Mutating a nanobody against Thermotoga maritima EngB

Target, the probable GTP-binding protein EngB: MIIRDVELVKVARTPGDYPPPLKGEVAFVGRSNVGKSSLLNALFNRKIAFVSKTPGKTRSINFYLVNSKYYFVDLPGYGYAKVSKKERMLWKRLVEDYFKNRWSLQMVFLLVDGRIPPQDSDLMMVEWMKSLNIPFTIVLTKMDKVKMSERAKKLEEHRKVFSKYGEYTIIPTSSVTGEGISELLDLISTLLKEN

Starting nanobody: QVQLVESGGGLVQAGGSLRLSCAASGFTVSDYNMAWFRRAPGKEREFVAYINGDTGFIEYTDSVKGRFTISRDHAKNTVSLQMNSLRPEDTAVYYCAKKDKPVGTEFDYWGQGTRVTVSA

Structure prediction before any mutation:
């Protein structure tokens, strides 16, 4: 997929704020600080996605219009320890409303830090998406920070953990080196049936 | 078993109104996600209106927002599209569609369509 243009067109706080559905969309989610904005900027080849100033307190969904036809959707991060139970429930409602109502969603990319084992919050997210029949692909981030001698071990560790939940595609990436960016864009192009 | 039959299409002048109806059999309309799509001559099929079966959430494409209204009638087992302030660019074959899964662009069942022609 070649991205010719990208624009932030909506910051949605309720389902009434969603932009009109188009030909299709993909969404990105992960723990706070997993590198989601950096990955989005690498996909766009532009600095348009921003890191939240207050991690774990984001209560909005960002819709990026890509090539005037598709949305790349930036879902708020989870798992930040300094948020209240109330803030976690507001996050859950915001994301649940999106998953239940946004019929044009075709795939969720679950970003997981490739440097460390999958966290409990990542596994809870997997279980939740399974329970809602939401299709997802696992994206390992920050693979440039994994020593070359340890890459196979880290990959196998993640495969072992996620295999307990089903058969999932896992794509190692780095927003710094560009690893996996072309592969991810090709997968997205196939999912969206981009011409 | 599952069937969707659209009706209510026809010829209308710009600024006029039409009401499309989709009669469903083999399932209860109010339990499922339903949509209207349209195909203009020489163009791809495009999304028009959607209603979520569980939540009642409604979405429209931008060009029809404020002019078209999707609704359901449980007693008649129909989904309808009220089309007001019609424009020549609304000329298309209109299709009713049923979606079994909550997400994805695929709709599982389609009607044969009803033709709407809006004259200048």
């Amino acid at each position: 997929m070649i991205i010719r243009d990208v624009e932030l067109v909506k910051v949605a706080r309720t389902p009434g704020d969603y932009p009109p559905p188009l030909k299709g969309e993909v969404a990105f989610v992960g723990r706070s600080n997993v590198g989601k904005s950096s990955l989005l900027n690498a996909l766009f080849n532009r600095k348009i996605a921003f890191v939240s100033k207050t991690p774990g307190k984001t209560r909005s969904i960002n819709f990026y219009l890509v090539n005037s036809k598709y949305y790349f959707v930036d879902l708020p991060g989870y798992g930040y320890a300094k948020v209240s139970k109330k803030e976690r429930m507001l996050w859950k409602r915001l994301v649940e409303d999106y998953f239940k109502n946004r019929w044009s969603l075709q795939m969720v990319f679950l970003l997981v830090d490739g440097r460390i084992p999958p966290q409990d919050s990542d596994l809870m997210m997997v279980e939740w998406m399974k329970s809602l029949n939401i299709p997802f692909t696992i994206v390992l981030t920050k693979m440039d920070k994994v020593k070359m001698s340890e890459r196979a071990k880290k990959l196998e560790e993640h495969r072992k953990v996620f295999s307990k939940y089903g058969e999932y595609t896992i794509i190692p990436t780095s927003s710094v080196t560009g690893e996996g960016i072309s592969e991810l864009l090709d997968l997205i192009s196939t999912l969206l049936k981009e011409n | 078993q599952v069937q969707l039959v659209e009706s209510g299409g026809g010829l209308v002048q710009a600024g006029g109104s039409l009401r499309l109806s989709c009669a469903a059999s083999g399932f209860t309309v109010s339990d499922y996600n339903m949509a209207w799509f349209r195909r203009a001559p020489g163009k791809e099929r495009e999304f028009v209106a959607y209603i979520n079966g569980d939540t009642g959430f409604i979405e429209y494409t931008d060009s029809v927002k404020g002019r078209f209204t999707i609704s359901r009638d449980h007693a008649k087992n129909t989904v309808s599209l009220q089309m007001n302030s019609l424009r020549p660019e609304d000329t298309a074959v209109y299709y009713c569609a049923k979606k079994d899964k909550p997400v994805g662009t695929e709709f599982d069942y389609w009607g044969q369509g009803t033709r709407v022609t809006v004259s200048a």

Residues were numbered sequentially along each chain, without an antibody scheme. All structures and binding changes were computed predictions, not measurements.

The site centered on target residues Lys100 to Gln106, flanked by Pro15 to Gly24 and Leu132 to Pro135. Binder Phe47, Tyr50, Lys99 and Phe107 surrounded target Trp103. In CDR2, Asn52 hydrogen-bonded to the backbone of target Lys100, Thr55 bonded to target Asn101, and Glu59 formed a salt bridge with target Arg102. In CDR3, Gly104 made backbone hydrogen bonds with target Trp103 and Leu105. All mutations below were in the binder.

V103P, in CDR3, was predicted to improve binding slightly. Valine had packed against target Leu105, Ile134 and Pro135, and proline gave up Pro135. Binder Pro102 reached target Asn133, while binder Gly104 lost its bond to Trp103 and Thr105 left target Gln106. A stiffer loop may have offset these losses. The variant became the best design so far.

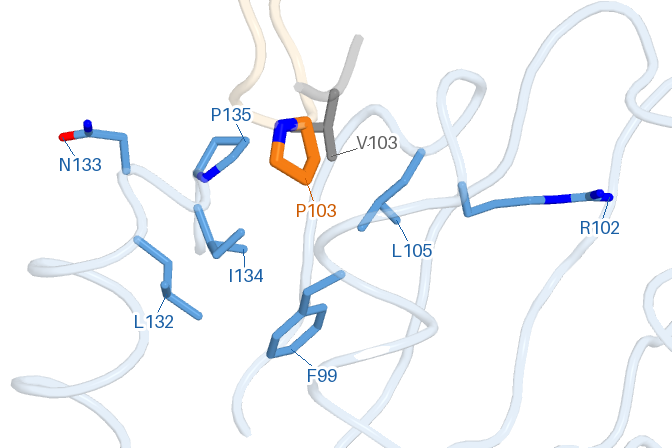
V103P, with the old side chain in gray, the new one in orange, and target residues including Leu105, Ile134 and Pro135 in blue. Only one of the repeated predictions is pictured each time, with dashes for its possible hydrogen bonds; the text goes by what most predictions agree on, which may be fewer bonds.

Y32F/P102K/P103V underperformed that design in silico and was dropped. Position 32, in CDR1, had no steady target contact with either side chain. Val103 recovered target Pro135, but Lys102 lost target Asn133 and only grazed Trp103. Binder Lys99 also stopped packing on Trp103, and framework Glu44 approached the like-charged target Glu194. No single mutation could be blamed.

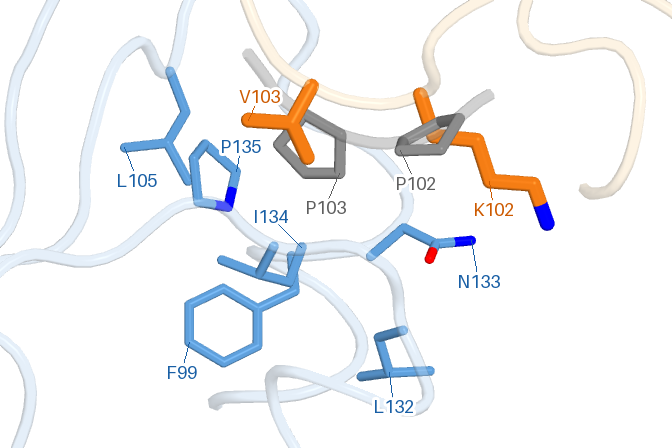
P103V and P102K near target Leu105, Asn133, Ile134 and Pro135.

P102S was predicted to weaken binding and was not kept. Serine still touched target Asn133, and CDR2 gained contacts with target Asn101 and Trp103, so the contacts did not explain the result. Proline's restraint on the CDR3 backbone may have mattered.

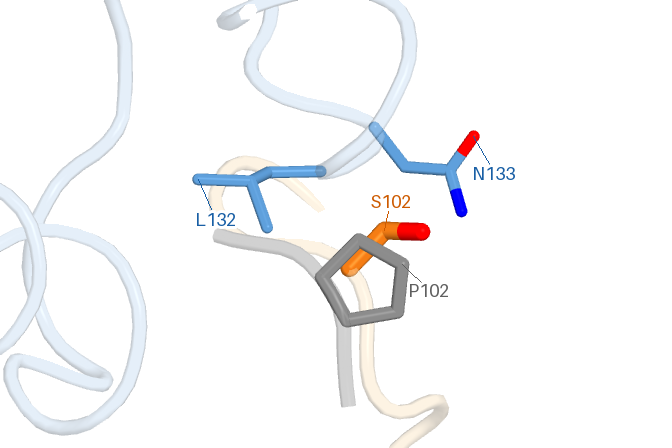
P102S beside target Leu132 and Asn133.

D54P/P103V/T105L was a better predicted binder and became the best design so far. Where Thr105 had lacked a steady contact, binder Leu105 packed against target Gly24 and Gln106 and made a backbone hydrogen bond to the latter. The restored Val103 regained target Pro135, and binder Gly104 bonded to Trp103 again. Position 54, in CDR2, made no lasting contact before or after. This variant alone could not apportion the credit.

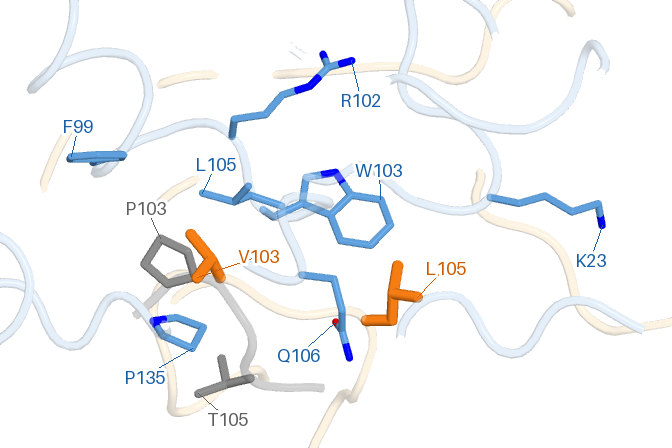
P103V and T105L with target Trp103, Leu105, Gln106 and Pro135.

L105T was predicted to impair binding severely and was discarded. The binder could no longer be placed reliably, leaving no new contacts to compare. This single reversion showed that leucine mattered in this background, plausibly because its longer, nonpolar side chain reached target Gly24 and Gln106 more fully than threonine could.

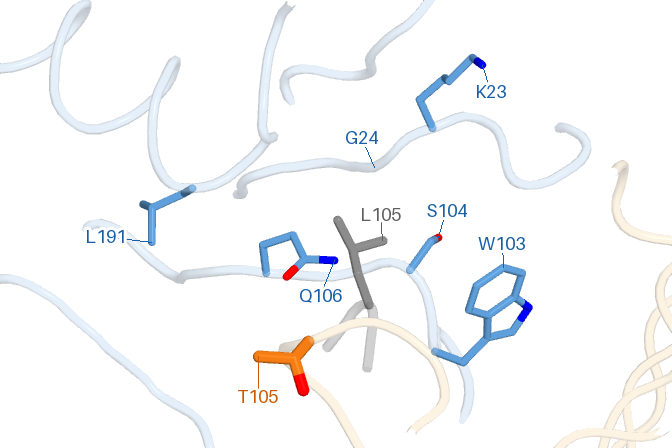
L105T near target Gly24, Ser104 and Gln106.

P102W greatly underperformed the best design so far in silico. Proline had rested against target Asn133, whereas the tryptophan variant gave no dependable complex. Added bulk or a looser backbone could have disturbed CDR3.

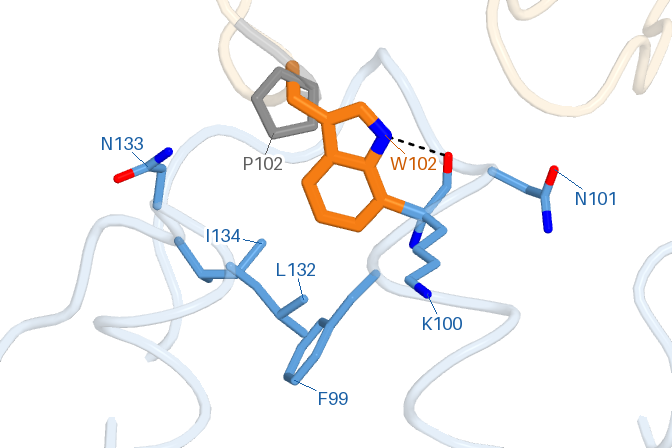
P102W among target Lys100, Leu132 and Asn133.

Y32F/P102R/L105T was a far poorer predicted binder and was set aside. Its binding geometry was uncertain. It replaced the binder residues that met target Asn133, Gly24 and Gln106, but L105T alone had already caused a large drop, so the effects of Phe32 and Arg102 in the binder remained unresolved.

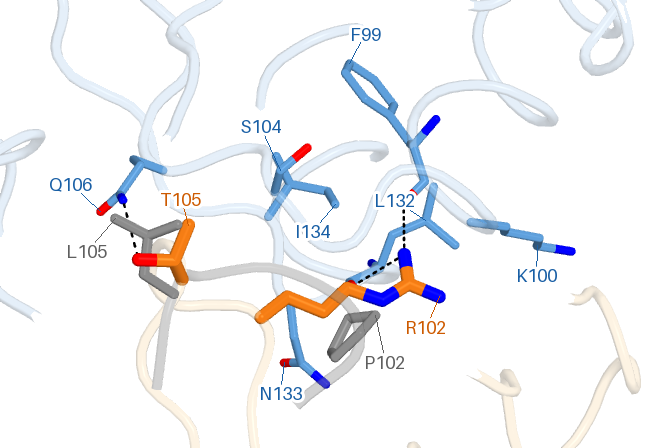
L105T and P102R with target Ser104, Gln106 and Asn133.

T55S, in CDR2, was predicted to weaken binding, so threonine stayed. Serine preserved the hydrogen bond to target Asn101, and framework Phe37 gained contact with Trp103. These contacts offered no explanation, though threonine's extra methyl group may have helped orient its hydroxyl.

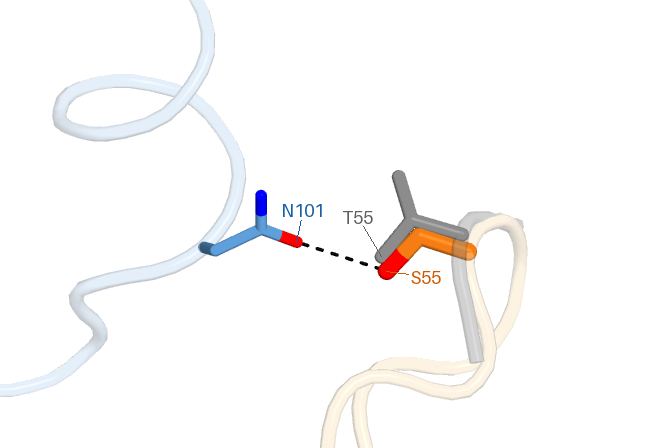
T55S beside target Asn101.

E59Y underperformed by a wide margin in silico and was rejected. Glutamate had packed on target Pro21 and paired with target Arg102. Tyrosine touched target Tyr18, Pro21, Asn101 and Trp103 and bonded to the Asn101 backbone, while binder Phe57 shifted from target Tyr18 to Gly16. The broader packing apparently could not replace the salt bridge.

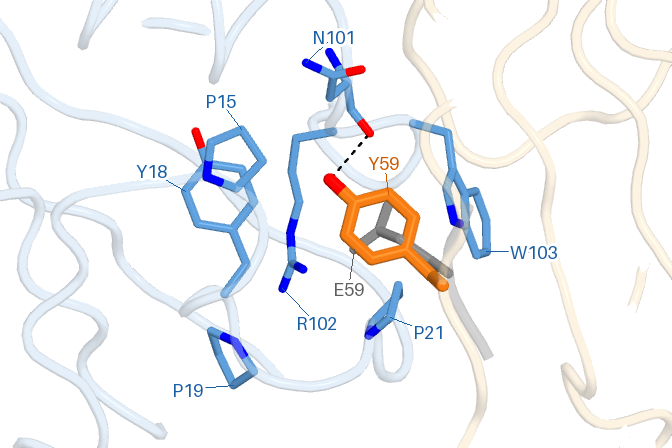
E59Y among target Tyr18, Pro21, Asn101, Arg102 and Trp103.

K99Q/V103F/L105T, all in CDR3, was predicted to impair binding greatly and was not retained. Binder Lys99 had only brushed Trp103, while Val103 had sat against target Leu105, Ile134 and Pro135. No trustworthy pose emerged. Phenylalanine may have crowded that hydrophobic patch, but L105T could have accounted for the loss by itself.

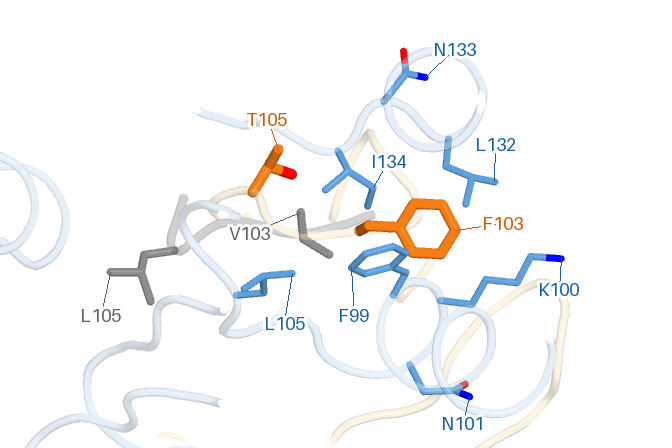
V103F and L105T with target Phe99, Leu105 and Ile134.

D31R/P54L/L105Y was a much poorer predicted binder than the best design so far. Its placement on the target was unresolved. Of the replaced residues, only binder Leu105 had made steady contact, which pointed to a poor fit for the larger tyrosine, although indirect effects from CDR1 or CDR2 remained possible.

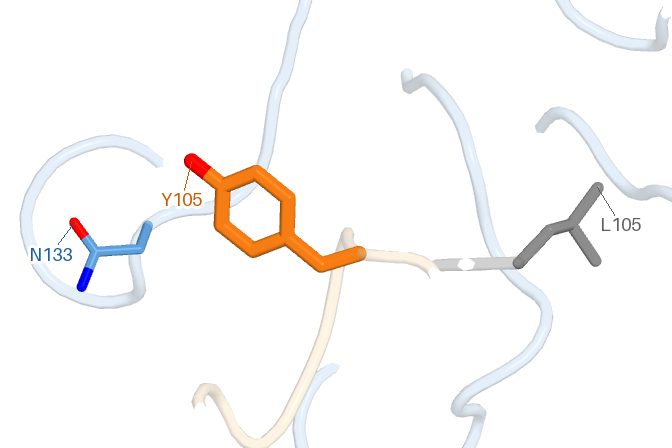
L105Y with target Asn133, the old binder laid onto the new pose.

E59V was predicted to weaken binding sharply, and glutamate was kept. The short, uncharged valine could not pair with target Arg102, and no reliable complex was found. Together with E59Y, this suggested that the position needed its negative charge.

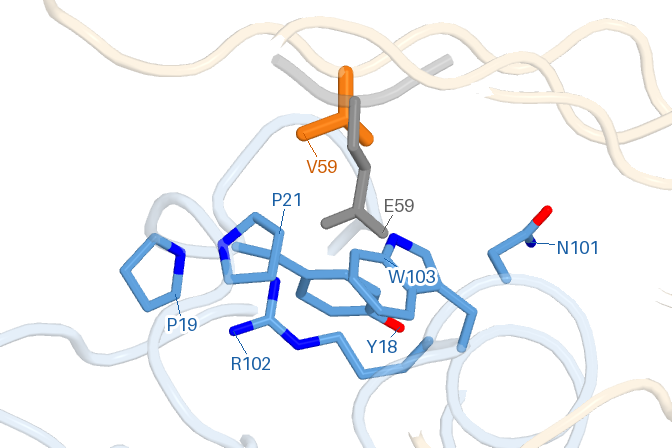
E59V near target Pro21, Arg102 and Trp103.

Y50I, in CDR2, was predicted to strengthen binding greatly and became the best design so far. Isoleucine packed on target Trp103, as tyrosine had. Binder Thr55 added packing on target Asn101 and binder Leu105 on target Ser104, while CDR3 let go of target Asn133 and Pro135. The smaller, branched side chain may have allowed the binder to settle more snugly around the tryptophan.

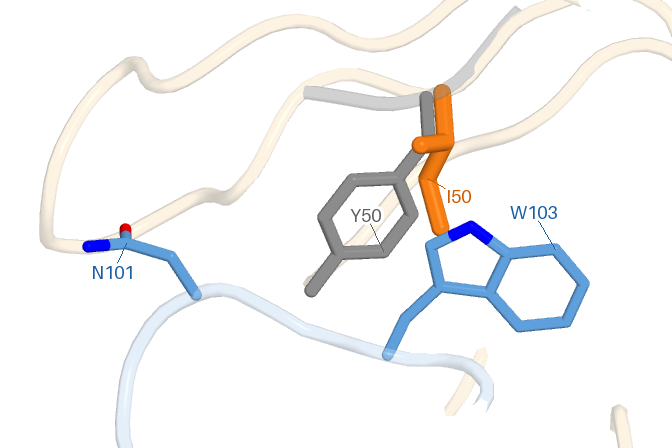
Y50I beside target Asn101 and Trp103.

P102E underperformed that design in silico and was dropped. Proline had by now only skimmed target Trp103 and Leu132, and glutamate made similarly faint contact with target Lys100 and Trp103. Such marginal contacts explained little, and loop shape again seemed the likelier reason.

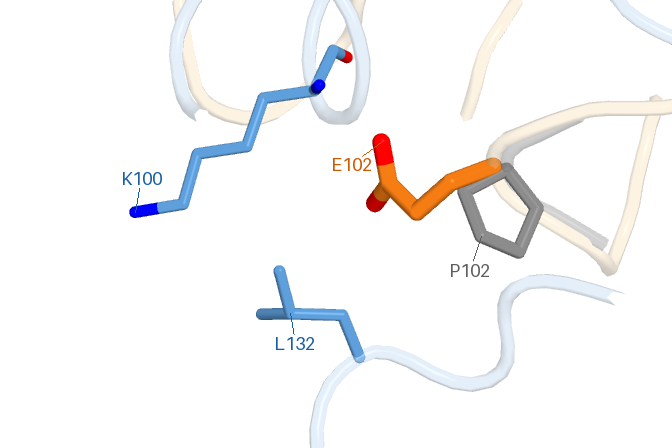
P102E near target Lys100 and Leu132.

The best design overall carried Y50I/D54P/T105L and was a far better predicted binder than the start, with a confidently modelled interface.

Final nanobody: QVQLVESGGGLVQAGGSLRLSCAASGFTVSDYNMAWFRRAPGKEREFVAIINGPTGFIEYTDSVKGRFTISRDHAKNTVSLQMNSLRPEDTAVYYCAKKDKPVGLEFDYWGQGTRVTVSA

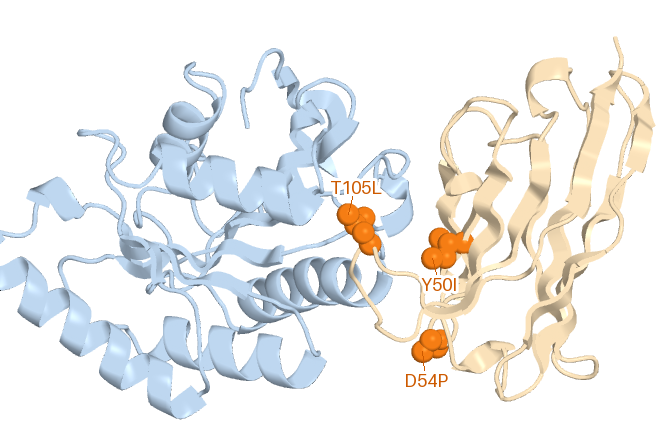
The final complex, with the target in pale blue, the binder in pale orange, and the Y50I/D54P/T105L side chains as orange spheres.

The predictions favored a hydrophobic cradle for target Trp103, built from binder Phe47, Phe107 and isoleucine rather than tyrosine at 50. Beside it they favored glutamate at 59 for target Arg102 and threonine at 55 for target Asn101. In CDR3 they favored leucine at 105, lying against target Gly24, Ser104, Gln106 and Leu192, and proline at 102, probably for loop shape. Binder Gly104 supplied backbone hydrogen bonds, and either valine or proline at 103 covered target Leu105 and Ile134. Binder Pro54 was carried along without evidence of a benefit of its own. The changes to avoid were removing the charge at 59, trimming Thr55 to serine, and replacing binder Pro102 or Leu105.